**Researcher:** The target is an archaeal protein containing an intracellular proteinase inhibitor BsuPI domain, and our sequence may cover just one domain. The binder is a nanobody.

Target: MQDEDMEKILKLEIKSLKMGDFTLNLEIQVSNMGDIDLRLKLIDNTLATLKMMNFHGEHMFEHPIKVGSSEIYIRAGKSYVLNCKVKLPPLGSGIYYIYLASSFLLDIFPKFVYLESTLKKVIL

Starting nanobody: EVQLVESGGGLVQAGGSLRLSCVASGITLAGNILAWYRQPPGNERDWVATISATGTYYADSVKGRFTVSRDNAKNTLYLQMNSLEPEDTATYYCWDDRHRIWGQGTLVTVSS

A model of the two together, with the target as the first chain:
Amino acid sequence: MQDEDMEKILKLEIKSLKMGDFTLNLEIQVSNMGDIDLRLKLIDNTLATLKMMNFHGEHMFEHPIKVGSSEIYIRAGKSYVLNCKVKLPPLGSGIYYIYLASSFLLDIFPKFVYLESTLKKVIL
Amino acid sequence: EVQLVESGGGLVQAGGSLRLSCVASGITLAGNILAWYRQPPGNERDWVATISATGTYYADSVKGRFTVSRDNAKNTLYLQMNSLEPEDTATYYCWDDRHRIWGQGTLVTVSS
Repeated sequence: MQDEDMEKILKLEIKSLKMGDFTLNLEIQVSNMGDIDLRLKLIDNTLATLKMMNFHGEHMFEHPIKVGSSEIYIRAGKSYVLNCKVKLPPLGSGIYYIYLASSFLLDIFPKFVYLESTLKKVIL
Repeated sequence: EVQLVESGGGLVQAGGSLRLSCVASGITLAGNILAWYRQPPGNERDWVATISATGTYYADSVKGRFTVSRDNAKNTLYLQMNSLEPEDTATYYCWDDRHRIWGQGTLVTVSS
């Protein structure tokens, strides 16, 4: 089974996003759209890394979002949801884009899987 | 220019040892999630080992025989392979997860 096949059944999303006083409030979702239960081993207890780009596509900031476990279990057709806050560094006013990137080790083949969320626009 | 270059592959007898190196240029490896993969002849690329900021992780088939490590001063990832078996014959690739880049590979052949 190829990584592309696993990426079609796992989905990483920013489900909601709210900007506060230089704080991003995120609802992160990892969905198992397949028909088998999945155990995802988290590298460094990291569910996802938030990445932020300016409108030129230059990466300005990244922040690993950690959980209290070395793995998560997602039943077929279900999702794992985490709400978190990320404090932003001093950034200038302007248009930015954020996304999530995750790498997991799976019990099943293939064992190392990479996912990205779609981009979300943030105006500061 | 950004690249990863593997070396240290070759022909070795079963039971022998090899140490593979992966040297990065144009990027810094320190703190990154780094991995070794291998592609046996006629087969798909398989995960072998991963090193992160806090730990190391191994495929079941290599646990106890292979050790992944890195030397940040030399910007180099290593794979120490002991007790080699013919089934370990493959082209070995390094991978930098942060930058999403592969090396070009180094061939390891284990003869019985």

Where is the site?

**Modeller:** It spans strands and loops. Every structure and outcome here is computed, and none rests on measured binding. Numbering is sequential along each chain, with no antibody scheme. The binder's CDR2 meets the target loop carrying Ile43 and Asp44, its framework covers target Leu105 and Phe112, and its CDR3 reaches target Glu62, Ser103 and Tyr114. Each design is compared with its parent, the best so far.

**Researcher:** Binder Thr50 grazes target Ile43 and Phe112, while binder Asp97 hydrogen-bonds to target Ser103 and rests against Phe112. Does T50V+D97N help or harm binding?

**Modeller:** It is predicted to harm it, and no reliable pose emerges. Valine removes a hydroxyl and asparagine a charge, but their effects cannot be separated.

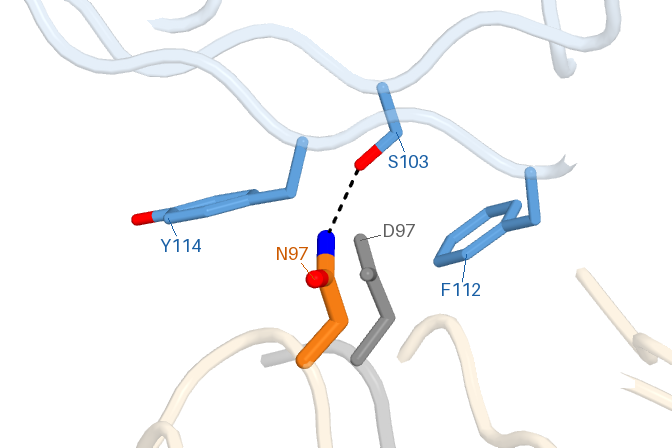
D97N is shown with the old side chain in gray, the new one in orange, and target Ser103, Phe112 and Tyr114 in blue. The close-ups each come from a single predicted structure, whose polar contacts are dashed; only those that persist from model to model count as bonds in the text.

**Researcher:** Binder Ser52 hydrogen-bonds to target Asp44, and binder Arg100 lies against target Tyr114. Does S52N+R100W leave binding better or worse than the parent's?

**Modeller:** Worse, by prediction, with the binder's placement uncertain. Both replacements are bulkier, so either might fit poorly.

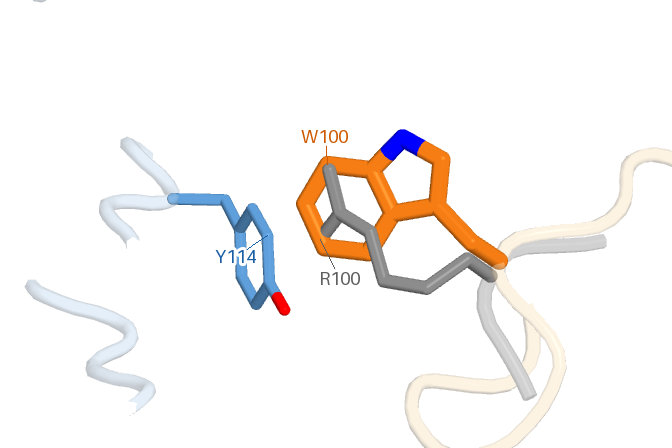
R100W is overlaid on the parent's pose beside target Tyr114.

**Researcher:** T50F+G55H changes the binder's lightly engaged Thr50 and its Gly55, which just brushes target Asp44. Does this design outperform the parent?

**Modeller:** No, it is expected to underperform. Two new rings may crowd the interface, though there is no dependable structure to confirm that.

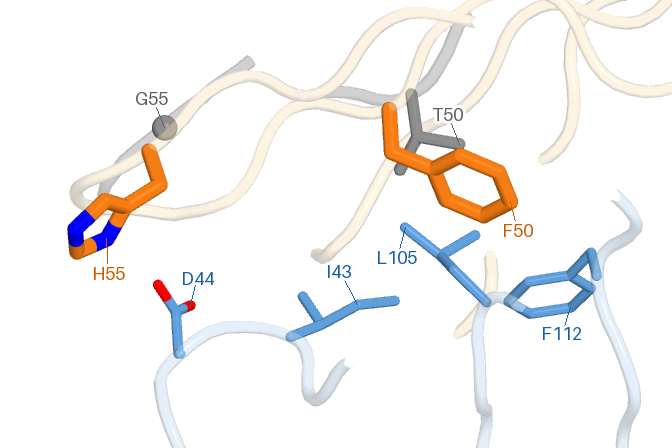
T50F+G55H is shown with target Ile43, Asp44, Leu105 and Phe112.

**Researcher:** Binder Ile33 sits against target Ile43, and binder Thr54 touches and hydrogen-bonds to target Asp44. Does I33L+T54I lose or gain affinity?

**Modeller:** It loses predicted affinity, and the pose is unresolved. Isoleucine has no hydroxyl to offer the carboxylate, a plausible cost, but the leucine could also contribute.

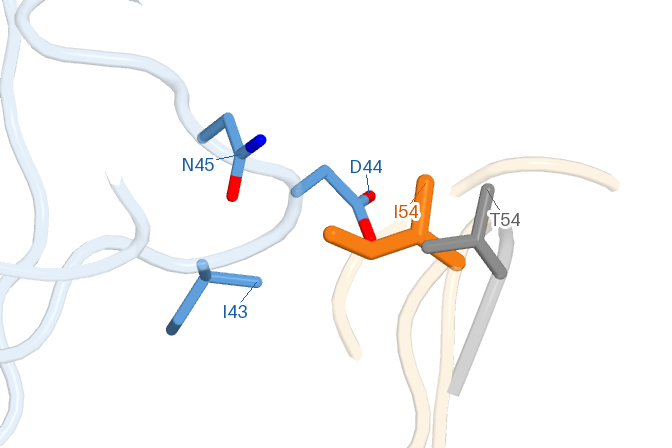
T54I is placed on the parent's pose near target Ile43, Asp44 and Asn45.

**Researcher:** Would the binder bind better or worse after G55K+R98H? Its Gly55 borders target Asp44, and its Arg98 forms a salt bridge with target Glu62.

**Modeller:** Worse, the prediction suggests, without settling on a pose. Histidine is shorter and mostly neutral, so it probably gives up the salt bridge, and lysine may be too long for its spot.

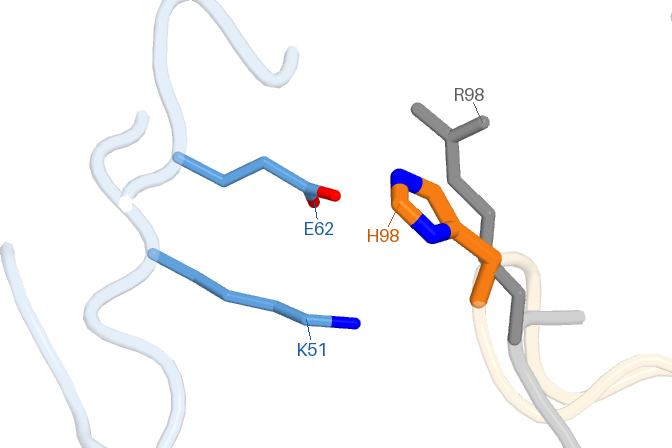
R98H appears with target Lys51 and Glu62.

**Researcher:** S52G+G55S removes the binder hydroxyl bonded to target Asp44 and adds one where glycine only skims that residue. Does it cost us any binding?

**Modeller:** No, it brings a large predicted gain and becomes the parent. Binder Gly52 hardly contacts the loop, but Ser55 nestles against target Ile43 and Asp44, hydrogen-bonding to both the side chain and backbone of Asp44. Binder Tyr57 gains packing and a hydrogen bond to the backbone at target Leu42, and binder Thr50 settles against target Phe112, although binder Thr54 loses its packing on Asp44. Glycine may make room while serine secures the loop, but the credit belongs to the pair.

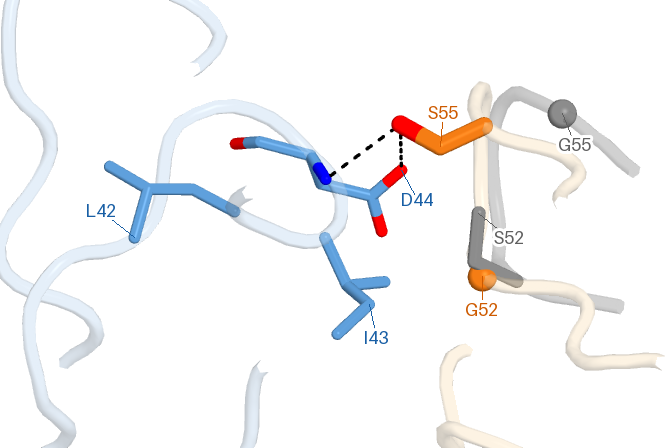
S52G+G55S is shown beside target Leu42, Ile43 and Asp44.

**Researcher:** Binder Gly52 now skims the target loop, and binder Asp97 still contacts target Ser103 and Phe112. Tell me plainly whether G52Y+D97K helps or harms.

**Modeller:** It harms predicted binding badly, leaving no credible pose. Tyrosine may obstruct the loop, while lysine reverses a charge and removes a hydrogen-bond acceptor.

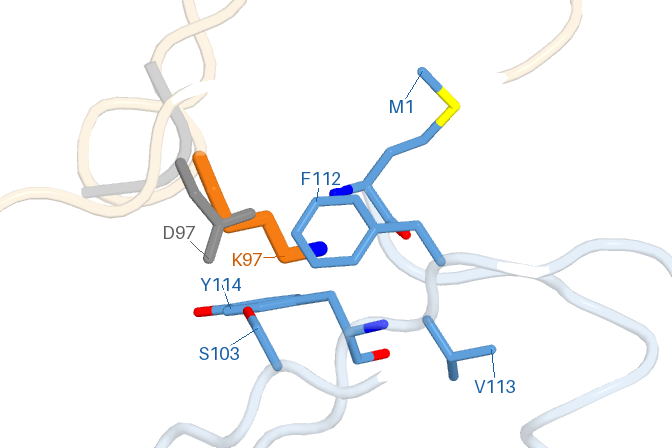
D97K is overlaid on the parent's pose near target Ser103, Phe112 and Tyr114.

**Researcher:** Binder Thr54 hydrogen-bonds to target Asp44 through backbone and side chain. Is binding better or worse with T54S alone?

**Modeller:** Worse, as modelled. Serine keeps both kinds of bond, and binder Arg98 even adds contacts with target Lys51 and Glu62, so the contacts don't explain it. Perhaps threonine's methyl group helps hold CDR2 in shape.

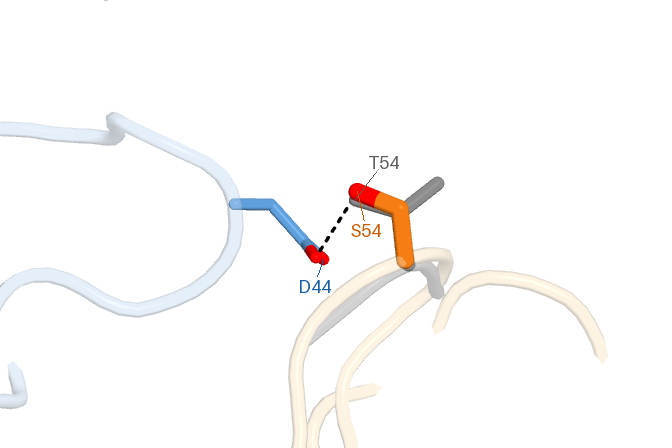
T54S is shown next to target Asp44.

**Researcher:** Binder Ala53 bonds to target Asp44 through its backbone, and binder Ala59 has no lasting target contact. Does A53E+A59D outperform the parent?

**Modeller:** Yes, it is predicted to, and both mutations carry forward. Binder Asp59 forms a salt bridge with target Lys111. Binder Glu53 keeps the backbone bond but puts a negative charge near Asp44. The bridge may outweigh that repulsion, though neither mutation is seen alone.

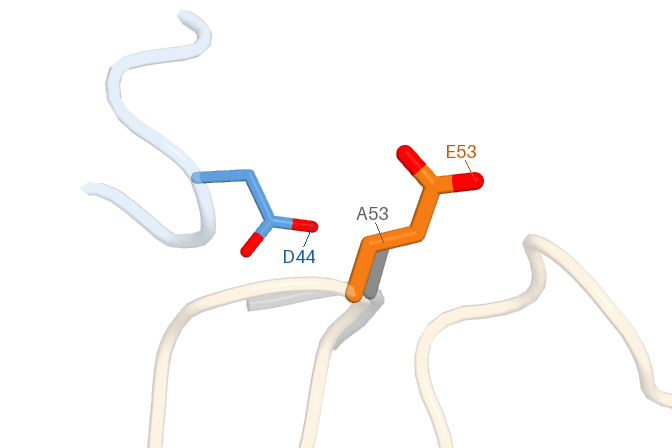
A53E appears alongside target Asp44.

**Researcher:** G52Y+E53F replaces the binder's Gly52, at the edge of target Ile43 and Asp44, and that backbone-bonded Glu53. Is affinity lost or gained?

**Modeller:** Much of the computed affinity is lost, and the new contacts are uncertain. Adjacent aromatic rings may be more than this tight turn can accommodate against the target.

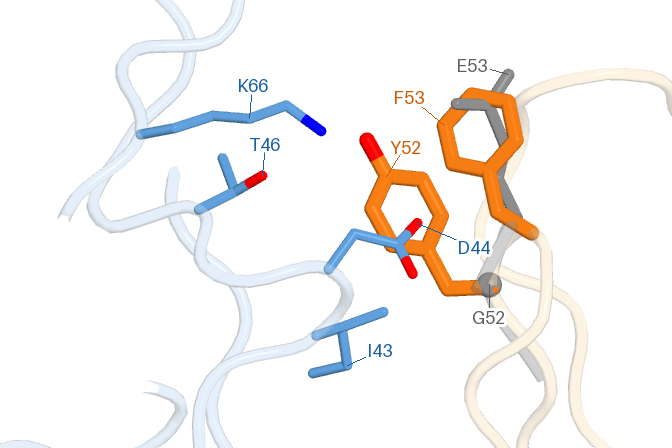
G52Y+E53F is laid onto the parent's pose with target Ile43, Asp44, Thr46 and Lys66.

**Researcher:** Binder Ser55 touches target Ile43 and hydrogen-bonds to Asp44, while binder Gly52 scarcely meets either. Would binding be better or worse after G52A+S55D?

**Modeller:** Far worse in the prediction, with no trustworthy pose. Aspartate would face the target's carboxylate with a like charge in place of a donor. Alanine's methyl might also crowd the turn.

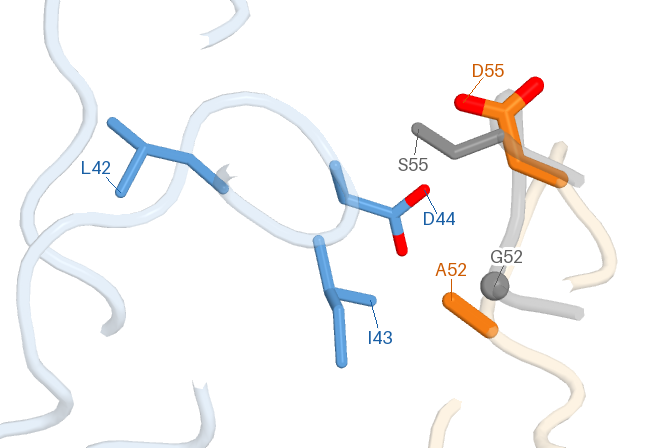
G52A+S55D is shown with target Leu42, Ile43 and Asp44.

**Researcher:** S55Y+R100Y replaces the binder's serine bonded to target Asp44 and its arginine against target Tyr114. Does that cost anything?

**Modeller:** Yes, a great deal of predicted binding, and the binder cannot be placed reliably. Tyrosine's hydroxyl probably sits too far out to stand in for serine's, and losing the arginine may add to the damage.

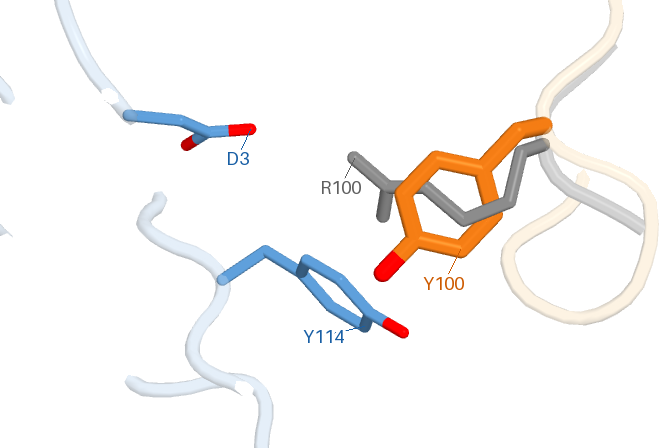
R100Y is superimposed on the parent's pose near target Asp3 and Tyr114.

**Researcher:** Does S55R+D97G help or harm? Binder Ser55 and Asp97 hydrogen-bond to target Asp44 and Ser103, respectively.

**Modeller:** It harms modelled binding severely, and no clear pose remains. Arginine complements Asp44 in charge but is probably too long for serine's place, while glycine removes the side chain that meets Ser103.

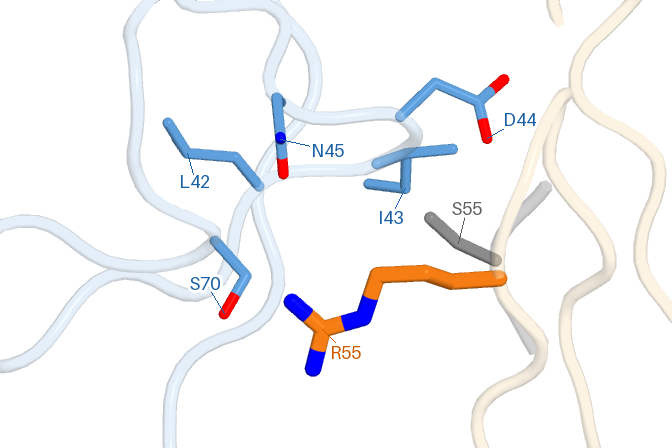
S55R is overlaid on the parent's pose among target Ile43, Asp44, Asn45 and Ser70.

**Researcher:** S55K+R98E changes that same binder serine and the arginine paired with target Glu62. Is the design better or worse than the parent?

**Modeller:** Its predicted binding is far worse, with no firm geometry. Lysine probably disrupts the close bonds to target Asp44, and glutamate could repel Glu62. Either might be enough.

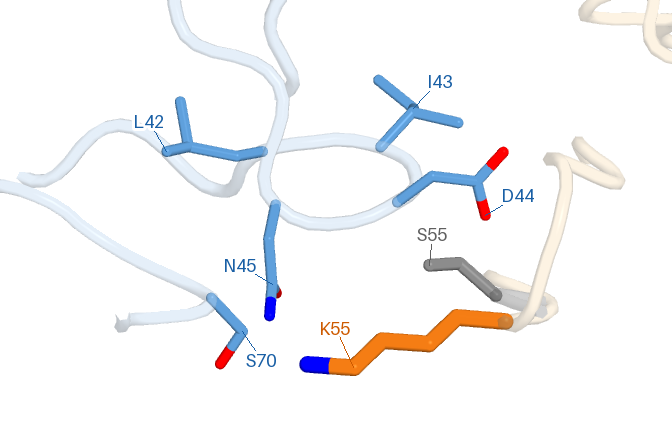
S55K is set on the parent's pose near target Ile43, Asp44, Asn45 and Ser70.

**Researcher:** Binder Arg100 rests on target Tyr114. Does R100F by itself outperform the parent?

**Modeller:** No, it underperforms by a wide computed margin. Phenylalanine contacts target Tyr114 and Glu116, binder Trp95 gains packing on target Phe112 and Tyr114, and binder Asp60 pairs with target Lys111. However, binder Ser55 loses its bond to the backbone of target Asp44, binder Asp97 its bond to target Ser103, and binder Tyr57 its packing on target Leu42. The binder seems to shift, trading valuable contacts for less useful ones.

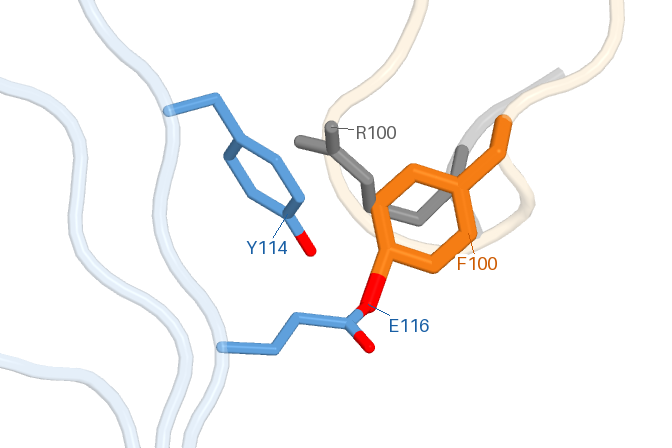
R100F is shown by target Tyr114 and Glu116, with the parent laid onto the new pose.

**Researcher:** Binder Thr50 leans against target Phe112. Does T50I lose or gain affinity?

**Modeller:** It gains predicted affinity and becomes the parent. Isoleucine meets the same ring, and a larger, nonpolar side chain probably suits that hydrophobic patch. Valine and phenylalanine are nonpolar too, but both came with other mutations, so their results could reflect either shape or the accompanying change.

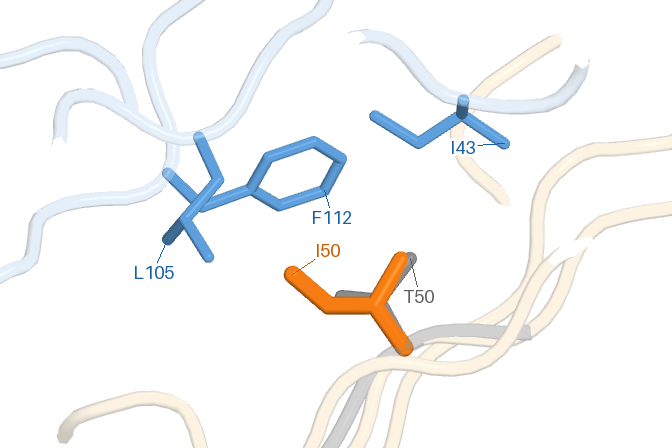
T50I appears among target Ile43, Leu105 and Phe112.

**Researcher:** Binder Tyr57 lies against target Lys41, Leu42, Ile43 and Leu105 and bonds to the Leu42 backbone. Binder Gly52 only grazes the loop. Would G52V+Y57H bind better or worse?

**Modeller:** Far worse, by prediction, and without a convincing pose. Histidine probably cannot match tyrosine's reach and packing, and valine adds bulk where space may be scarce.

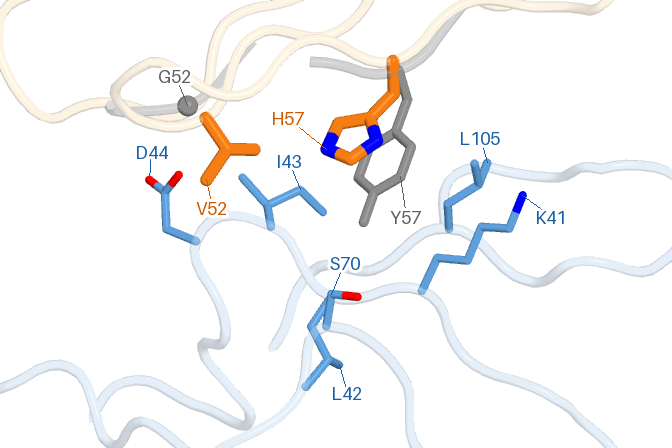
G52V+Y57H is overlaid on the parent's pose with target Lys41, Leu42, Ile43, Asp44 and Leu105.

**Researcher:** Binder Ser55 still holds target Ile43 and Asp44, but in this parent binder Asp59 merely brushes target Pro110. Does S55T+D59F cost us any binding?

**Modeller:** No, predicted binding improves, and both mutations stay. Threonine preserves serine's hydrogen bonds and adds packing against Asp44, while phenylalanine rests on Pro110. Aromatic rings often pair well with proline, and the earlier salt bridge is already absent in the parent. Either mutation, or both, could supply the gain.

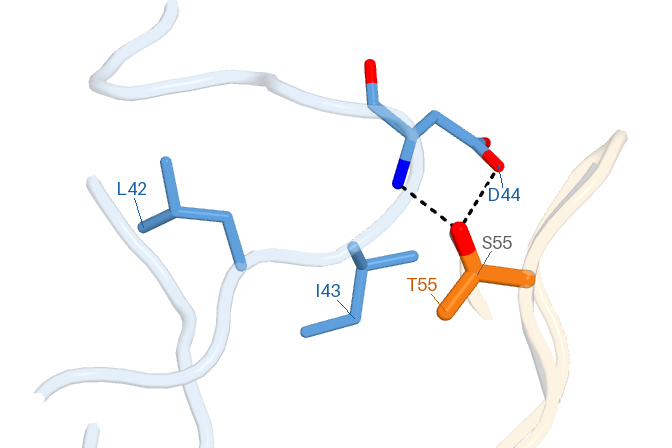
S55T is shown beside target Leu42, Ile43 and Asp44.

**Researcher:** Which design is best overall?

**Modeller:** That one, which carries T50I+S52G+A53E+G55T+A59F relative to the start. It is predicted to bind far better than the starting nanobody, and its interface is modelled with confidence.

Final nanobody: EVQLVESGGGLVQAGGSLRLSCVASGITLAGNILAWYRQPPGNERDWVAIIGETTTYYFDSVKGRFTVSRDNAKNTLYLQMNSLEPEDTATYYCWDDRHRIWGQGTLVTVSS

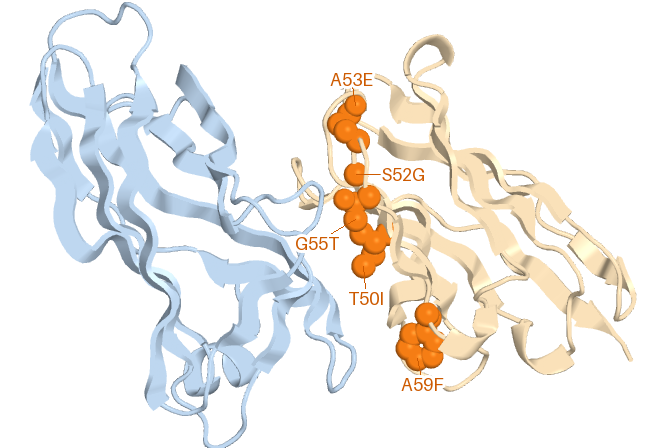
The final complex shows the target in pale blue, the binder in pale orange, and side chains that differ from the start as orange spheres.

**Researcher:** What does this target want from a binder?

**Modeller:** The predictions favor surrounding target Asp44 with hydrogen bonds from the backbone of binder positions 53 to 55 and from small hydroxyl side chains: threonine over serine at 54, and serine or threonine at 55, with glycine at 52.

They also favor nonpolar packing nearby, with binder Ile50 on target Phe112. The best design has binder Phe59 on target Pro110, and keeps binder Ile33 and Tyr57 on the target loop and binder Tyr37 and Trp47 on Phe112. In CDR3, it retains Asp97, Arg98 and Arg100, facing target Ser103, Glu62 and Tyr114, respectively.

The predictions disfavor phenylalanine at binder position 100, despite its added contacts. They also argue against bulk at 52, large or charged side chains at 55, and giving up the charges at 97 and 98, although those lessons come from paired mutations and are less certain.